# Changing a nanobody against a GspH domain, one residue at a time

The target is a general secretion pathway GspH domain-containing protein from Bacillaceae: MTNNSFHSDVVARQIKDDLLFAQQTAMSQGRQTYVRFNQNTYRVQFSVSEIILQRESIPHLSARSSSLPLQSISFQPSGHPTHSGQFFVTIGEQTYRYTIYLGKGMISYAKQ

The starting binder is a 118-residue nanobody: QVKLEESGGGLVQAGGSLRLSCAASGSTFGLILYGWFRQAPGKEREFVADIHWYTGSTYYADSVKGRFTIYRDNYKNTVYLQMNSLKPEDTAVYYCNAANFFDFKDYWGQGTQVTVSS

Predicted structure:
């Protein structure tokens, strides 16, 4: 089956859930977590090389910074993000805007 | 190419202090998270501290919180670990590391020995 907006919508929701997972893990483990994107892959990790979760082989996935630089997607042990703002993820031909608000559990996305 | 060079290790008495340095050279653009890990003989490598290069946000393992301080010098591309009130349990090889958040490449130094005698 070809990629379509239904498939990309499922991946987009998975990304939101994994961001929430990173936030929850930071609180439950008492350690800062980071979310890193690369071509077709993203991961949630503690410090360098301490990978908690990796999603790979996601066709045509790419991310780009906006008011939240991609290198600043992280959550403190309190559950608060280190930086609030927006970034974009393209999956196939669909682009989604992710918003990380100040506060716990405050993450949303919208199809562009 | 990225190179991480640690220095500042050595022998110190309990209660003493040391400052470790980690100088990054080469293509350092994209190195976002710098940190220190340590490994004592027969034990797994453990996290000590890290710092986000641009925001300055830091985090410490519970065992070193209040005694160790990580900080950076932008002009020297160098991260420091100030270690105060050292204990024999701090004896280990300390490794500097850095993560590139734009291409998933992670770098490690060769390590520097810290030995704390009682």
């Amino acid at each position: 089956m070809t990629n379509n907006s239904f498939h990309s919508d499922v991946v987009a929701r998975q990304i939101k859930d994994d961001l929430l997972f990173a936030q929850q893990t930071a609180m439950s483990q008492g350690r800062q977590t980071y979310v890193r994107f690369n071509q077709n892959t993203y991961r949630v990790q503690f410090s360098v090389s301490e990978i908690i979760l990796q999603r790979e082989s996601i066709p045509h996935l790419s991310a780009r910074s906006s008011s939240l630089p991609l290198q600043s997607i992280s959550f403190q042990p309190s559950g608060h993000p280190t930086h609030s703002g927006q970034f974009f993820v393209t999956i196939g031909e669909q682009t989604y805007r992710y918003t990380i608000y100040l506060g716990k559990g405050m993450i949303s996305y919208a199809k562009q | 190419q990225v190179k991480l060079e640690e220095s500042g290790g050595g022998l110190v008495q309990a209660g003493g202090s040391l400052r470790l340095s980690c100088a990054a050279s080469g293509s350092t653009f994209g190195l976002i998270l710098y940190g220190w890990f340590r490994q004592a003989p027969g034990k797994e490598r453990e996290f000590v501290a890290d710092i986000h290069w641009y925001t300055g946000s830091t985090y410490y393992a519970d065992s070193v919180k209040g005694r160790f301080t990580i900080y950076r010098d932008n002009y020297k591309n160098t991260v420091y670990l100030q270690m105060n009130s050292l204990k024999p349990e701090d004896t280990a090889v300390y490794y500097c590391n850095a993560a590139n958040f734009f291409d998933f490449k992670d770098y490690w130094g060769q390590g520097t020995q810290v030995t704390v005698s009682s």

The site covers target strand residues, including Y34, R36, N38, R43 and S47, and loop residues such as V48, S49 and Q71. The nanobody's CDR3 lies across R36 and its neighbours, while residues from the CDRs and framework gather around target S47 and V48. Numbering is sequential along each chain and follows no antibody scheme.

All structures and binding effects here are computed, not measured, and may be mistaken. Each trial changes the template, meaning the best design so far.

## 1. F101D

By the model's reckoning, F101D is a far weaker binder than the starting template. F101, in CDR3, rests against target Y34, R36 and Q71, and with aspartate there the nanobody cannot be placed reliably. A small, charged side chain probably cannot replace the broad surface of the ring, even with an arginine nearby.

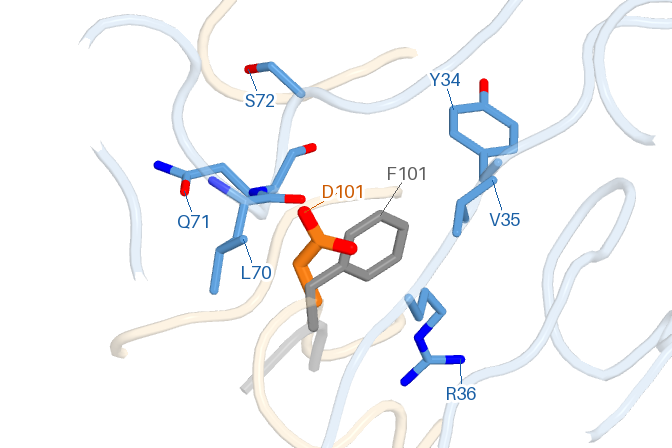
F101D near target Y34, R36 and Q71, with the old side chain gray, the new one orange and target residues blue. Each close-up shows one of several predicted models, with close polar atoms joined by dashes; a bond that most other predictions lack is treated as absent in the text.

## 2. D103A

Following D103A, the complex shows severely impaired predicted binding. D103 in CDR3 only grazes target N38, yet the alanine variant has no dependable pose. So slight a contact does not explain the loss. The aspartate may help shape the loop or complement the nearby target arginines.

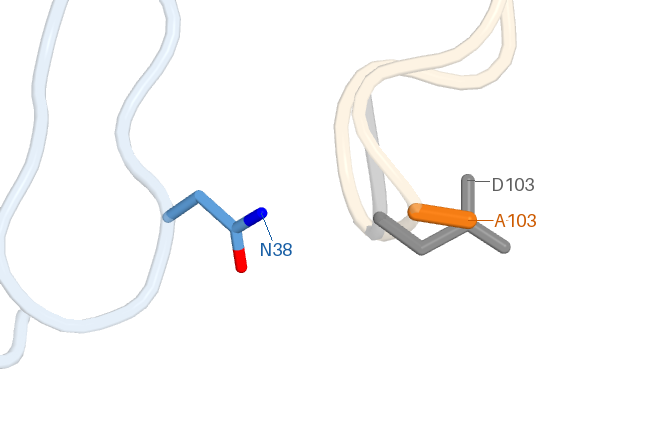
D103A beside target N38.

## 3. D103L

Versus the template, D103L is expected to bind far worse. The faint contact with target N38 again gives way to an uncertain placement. Since both a small and a larger nonpolar residue fare badly, what matters is probably aspartate's charge or hydrogen bonding.

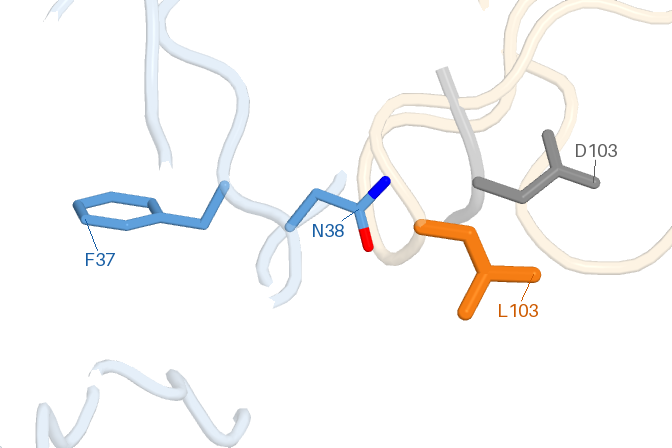
D103L beside target F37 and N38.

## 4. N97G

N97G, compared with the template, is predicted to enhance affinity greatly. N97, at the base of CDR3, sits against target V48, which glycine hardly reaches. Meanwhile, binder F37 gains contact with V48, binder D106 gains a hydrogen bond to the backbone of target S49, and binder W108 also bonds to S49. Removing the side chain seems to let this target loop settle closer. N97G joins the template.

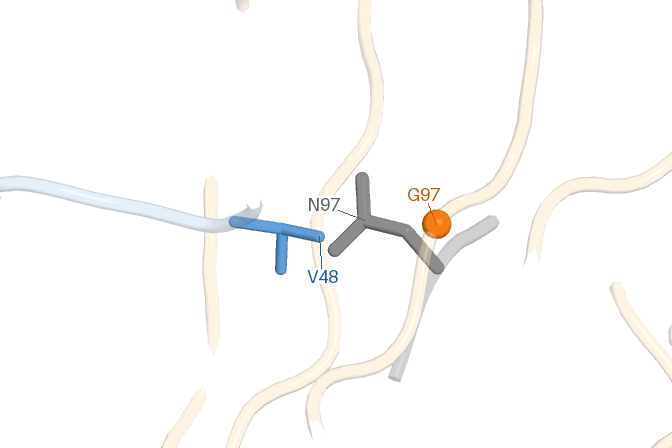
N97G next to target V48.

## 5. F101S

Checked in silico, F101S looks like a downgrade from the new template. Serine still touches target Q71 but gives up the ring's contacts with Y34 and R36. Binder F102 also loses Q71, although binder F104 picks up target Q54. That addition apparently cannot make up for the missing ring, so F101 stays.

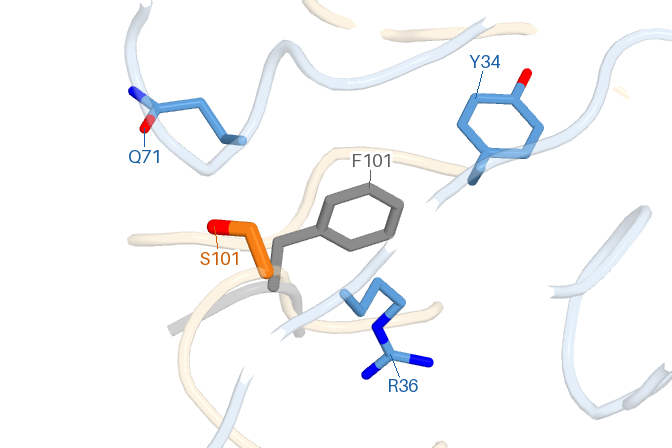
F101S among target Y34, R36 and Q71.

## 6. F104Y

Here the change is F104Y, and modelled binding is enhanced by it. F104 in CDR3 lies over target R36, F37, N38, T41, Y42 and R43. Tyrosine keeps all of these but Y42 and adds a hydrogen bond to R43. A ring with a polar tip plausibly suits a patch lined with polar side chains. The template now carries N97G and F104Y.

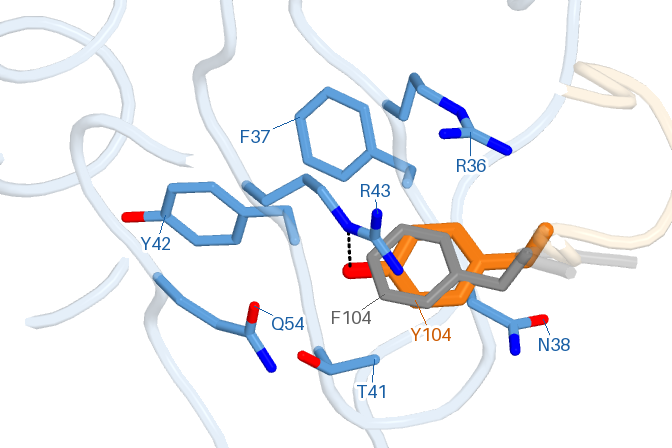
F104Y over target R36, F37, N38, T41, Y42 and R43.

## 7. Y104W

The model rates Y104W a much weaker binder than the template. Tryptophan covers the same patch and regains target Y42, but the hydrogen bond to R43 goes. Its ring nitrogen cannot accept a bond from arginine as a hydroxyl can. Phenylalanine also lacks that bond, so an awkward fit of the larger ring may add to the cost.

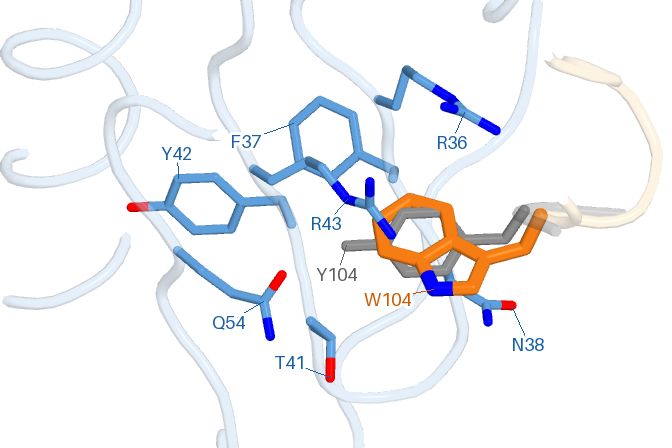
Y104W with target R36, N38, Y42 and R43.

## 8. D106Y

With D106Y, the computed complex shows badly impaired binding. In the template, D106 of CDR3 forms salt bridges with target R36 and R43, touches V48, and hydrogen bonds to the side chain and backbone of S49. The tyrosine variant finds no convincing pose. Lost charge and added bulk could both contribute.

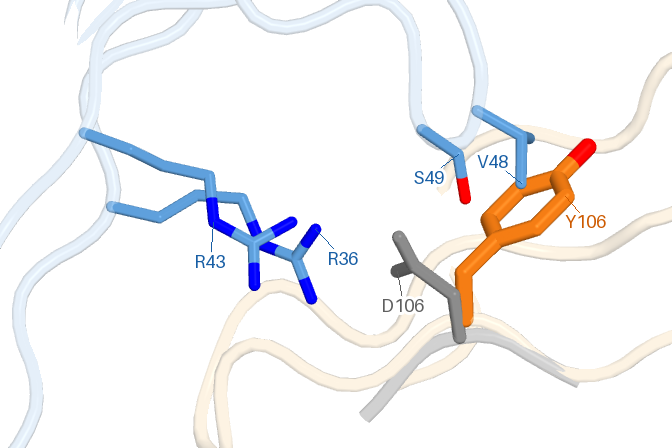
D106Y among target R36, R43, V48 and S49.

## 9. D50N

Against the template, D50N binds far worse in the model. D50 in CDR2 touches and hydrogen bonds to target S47, whereas asparagine holds no lasting contact. The nanobody shifts, losing the bonds from its Y104 to target R43 and from its D106 to the S49 backbone. The side chains are nearly the same size, which suggests that the carboxylate, a stronger acceptor, helps fix the pose.

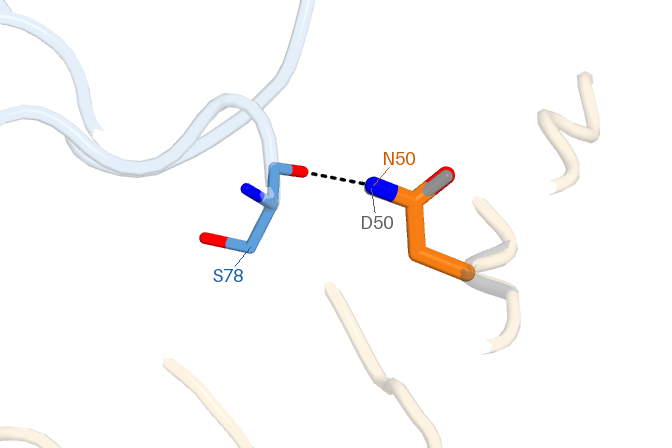
D50N shown with target S78.

## 10. D106A

D106A is predicted to reduce affinity sharply relative to the template. Alanine can neither pair with target R36 and R43 nor offer S49 a side-chain hydrogen bond, and the model cannot settle on a placement. As alanine is small, crowding alone is unlikely to explain this position's sensitivity. The missing carboxylate is the common factor.

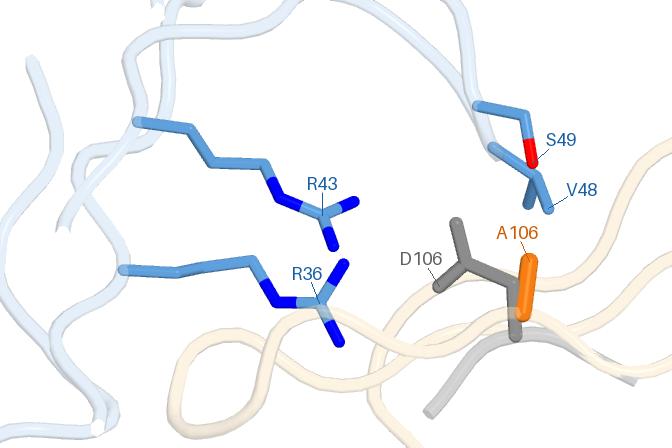
D106A near target R36, R43, V48 and S49.

## 11. F101L

Run through the model, F101L looks like a major downgrade. Leucine keeps the contacts with target Y34, R36 and Q71, but the rest of CDR3 adjusts. Binder Y104 trades its contact with target F37 and its bond to R43 for bonds to T41 and the Y42 backbone, and the backbone of binder D103 bonds to target R36. A branched side chain may support the loop differently from a flat ring.

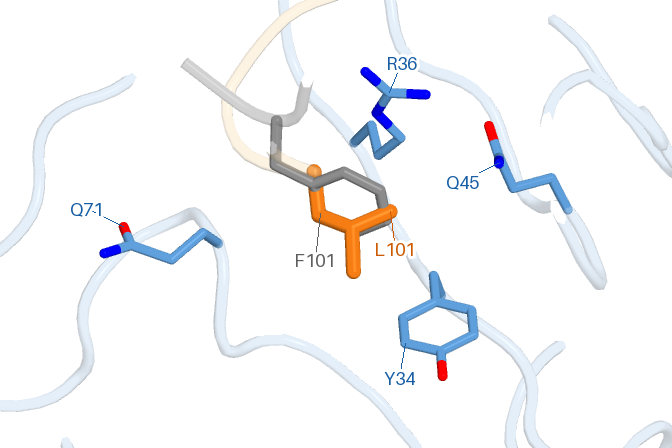
F101L among target Y34, R36, Q45 and Q71.

## 12. Y104V

This trial examines Y104V, and predicted binding is greatly diminished. Valine reaches only target R36 and N38, giving up F37, T41 and R43 along with the hydrogen bond. It appears too short to span the strands. Of the residues tried here, tyrosine seems to combine reach and polarity best.

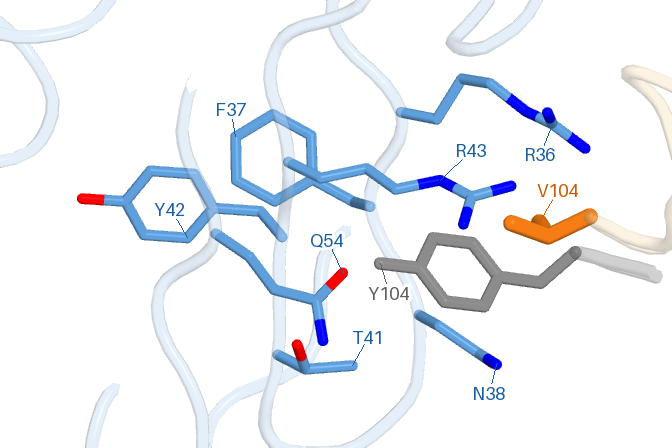
Y104V over target R36, F37, N38, T41 and R43.

## 13. N100W

By the model's estimate, N100W is a far weaker binder than the template. This CDR3 position bonds to target R36 through its backbone, and tryptophan keeps that bond. Next door, binder F101 leaves target Y34 and R36 and picks up L70, while binder F102 loses Q71. The bulky ring probably pushes its neighbours out of place.

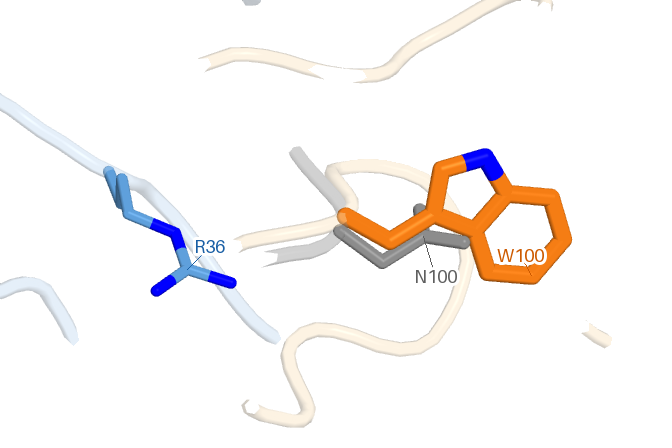
N100W beside target R36.

## 14. D106N

After D106N, the modelled complex shows heavily impaired binding. Asparagine still touches target V48 and hydrogen bonds to R36, but the salt bridges with R36 and R43 and the bonds to S49 are gone. Because the shape hardly changes, this is the clearest sign that the site favors a negative charge here.

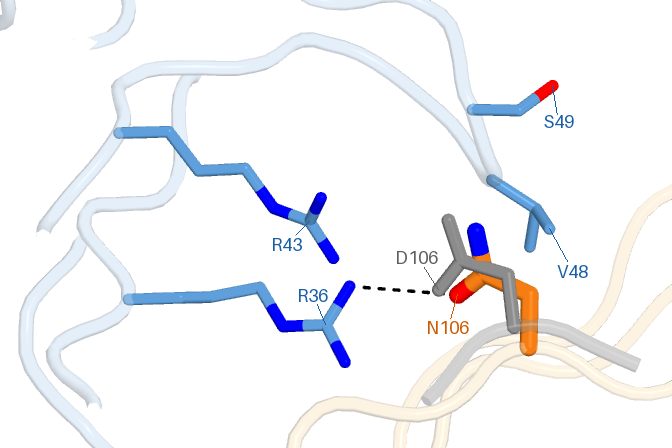
D106N with target R36, R43, V48 and S49.

## 15. I32Y

Versus the template, I32Y is computed to bind worse. Either side chain at this CDR1 position leans on target Q71, so the ring gains no new partner, and binder Y104 loses its bond to target R43. The cost may be indirect, since the local contacts do not account for it.

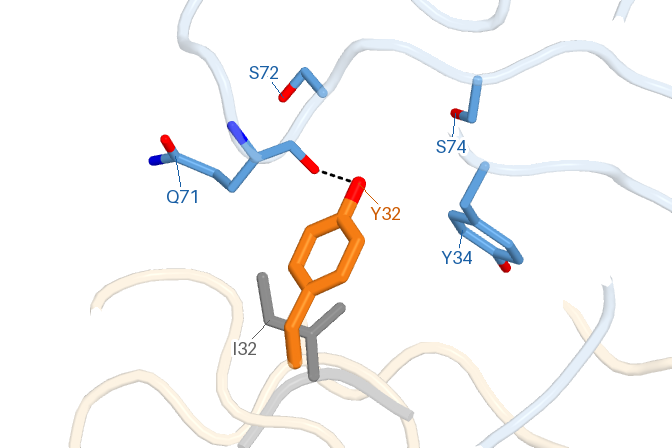
I32Y near target Y34, Q71, S72 and S74.

## 16. F101M

F101M, compared with the template, is predicted to reduce affinity steeply. Methionine meets target Y34, R36 and Q71 as phenylalanine does, while the bond from binder Y104 to target R43 disappears. As with leucine, being hydrophobic is apparently not enough. A rigid aromatic face may sit better against tyrosine and arginine.

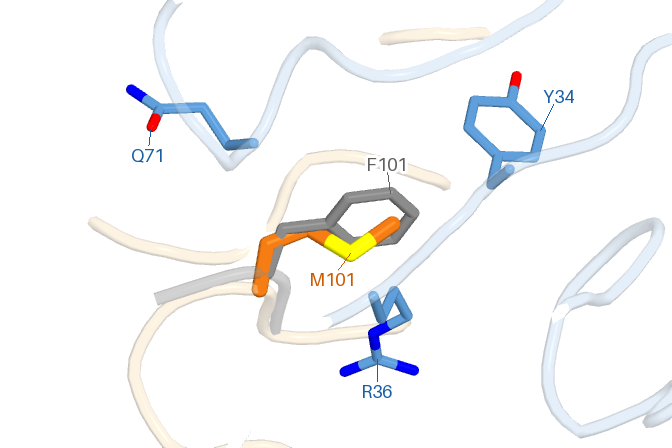
F101M among target Y34, R36 and Q71.

## 17. Y59Q

Checked computationally, Y59Q looks like a wash. In the template, Y59 of CDR2 merely brushes target G30. Glutamine contacts target Q32 and bonds to its backbone, while binder Y104 loses its bond to R43. Gain and loss may cancel, or the R43 bond may be worth only a little by itself. The template keeps Y59.

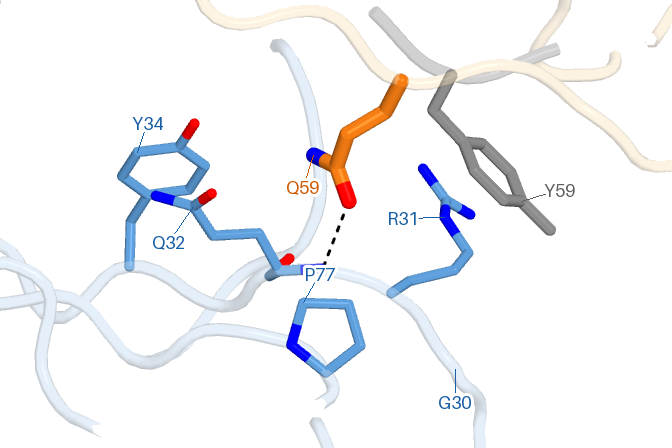
Y59Q near target G30, R31 and Q32.

## 18. G97F

Here G97F is examined, and expected binding is much diminished. Phenylalanine presses on target V48, which glycine scarcely meets. However, binder L33 loses V48, binder D50 no longer nestles against target S47, and binder Y104 loses its bond to R43. A new backbone bond from binder D103 to target R36 does not compensate. As with the original asparagine, a side chain here seems to obstruct the surrounding fit.

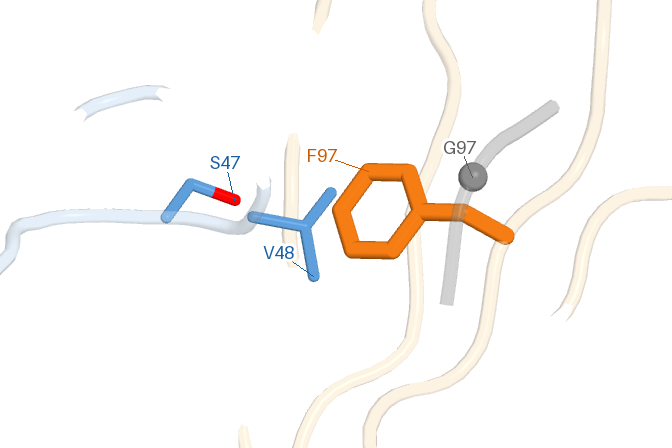
G97F beside target S47 and V48.

## 19. A98F

In the model's judgment, A98F is a weaker binder than the template. Alanine at this CDR3 position only skims target V48, and phenylalanine does no more, while binder Y104 loses its bond to target R43. The extra bulk may disturb the loop, though the contacts leave the cause unclear.

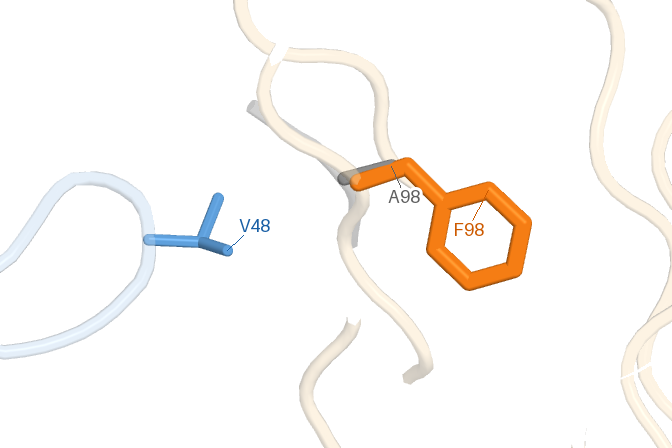
A98F next to target V48.

## What this target wants from a binder

The best design carries N97G and F104Y, has a confidently modelled interface, and is predicted to bind far better than the start: QVKLEESGGGLVQAGGSLRLSCAASGSTFGLILYGWFRQAPGKEREFVADIHWYTGSTYYADSVKGRFTIYRDNYKNTVYLQMNSLKPEDTAVYYCGAANFFDYKDYWGQGTQVTVSS

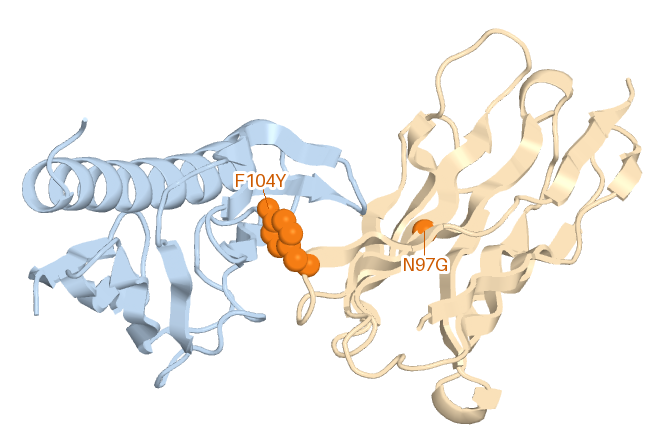
The final complex, with the target pale blue, the binder pale orange and the changed positions, G97 and Y104, as orange spheres.

The predictions favor a CDR3 that meets the target's arginines with charge and aromatic rings. That means aspartate at binder 106 for target R36, R43 and S49, phenylalanine at 101 against target Y34, R36 and Q71, and tyrosine at 104 to span the strands and bond to target R43.

Around target S47 to S49, they favor room for a close fit. Glycine at binder 97 appears to let target V48 settle among binder L33, F37 and W108, while aspartate at binder 50 holds target S47. They also favor keeping binder D103, although its contacts do not show why. Binder position 59 accepts glutamine about as well as tyrosine.

The predictions argue against neutralizing binder D50, D103 or D106, replacing the ring at 101 with a nonaromatic side chain, and putting valine or tryptophan at 104. They also disfavor large aromatics at 32, 97, 98 and 100, where the added bulk comes with lost contacts elsewhere in the interface.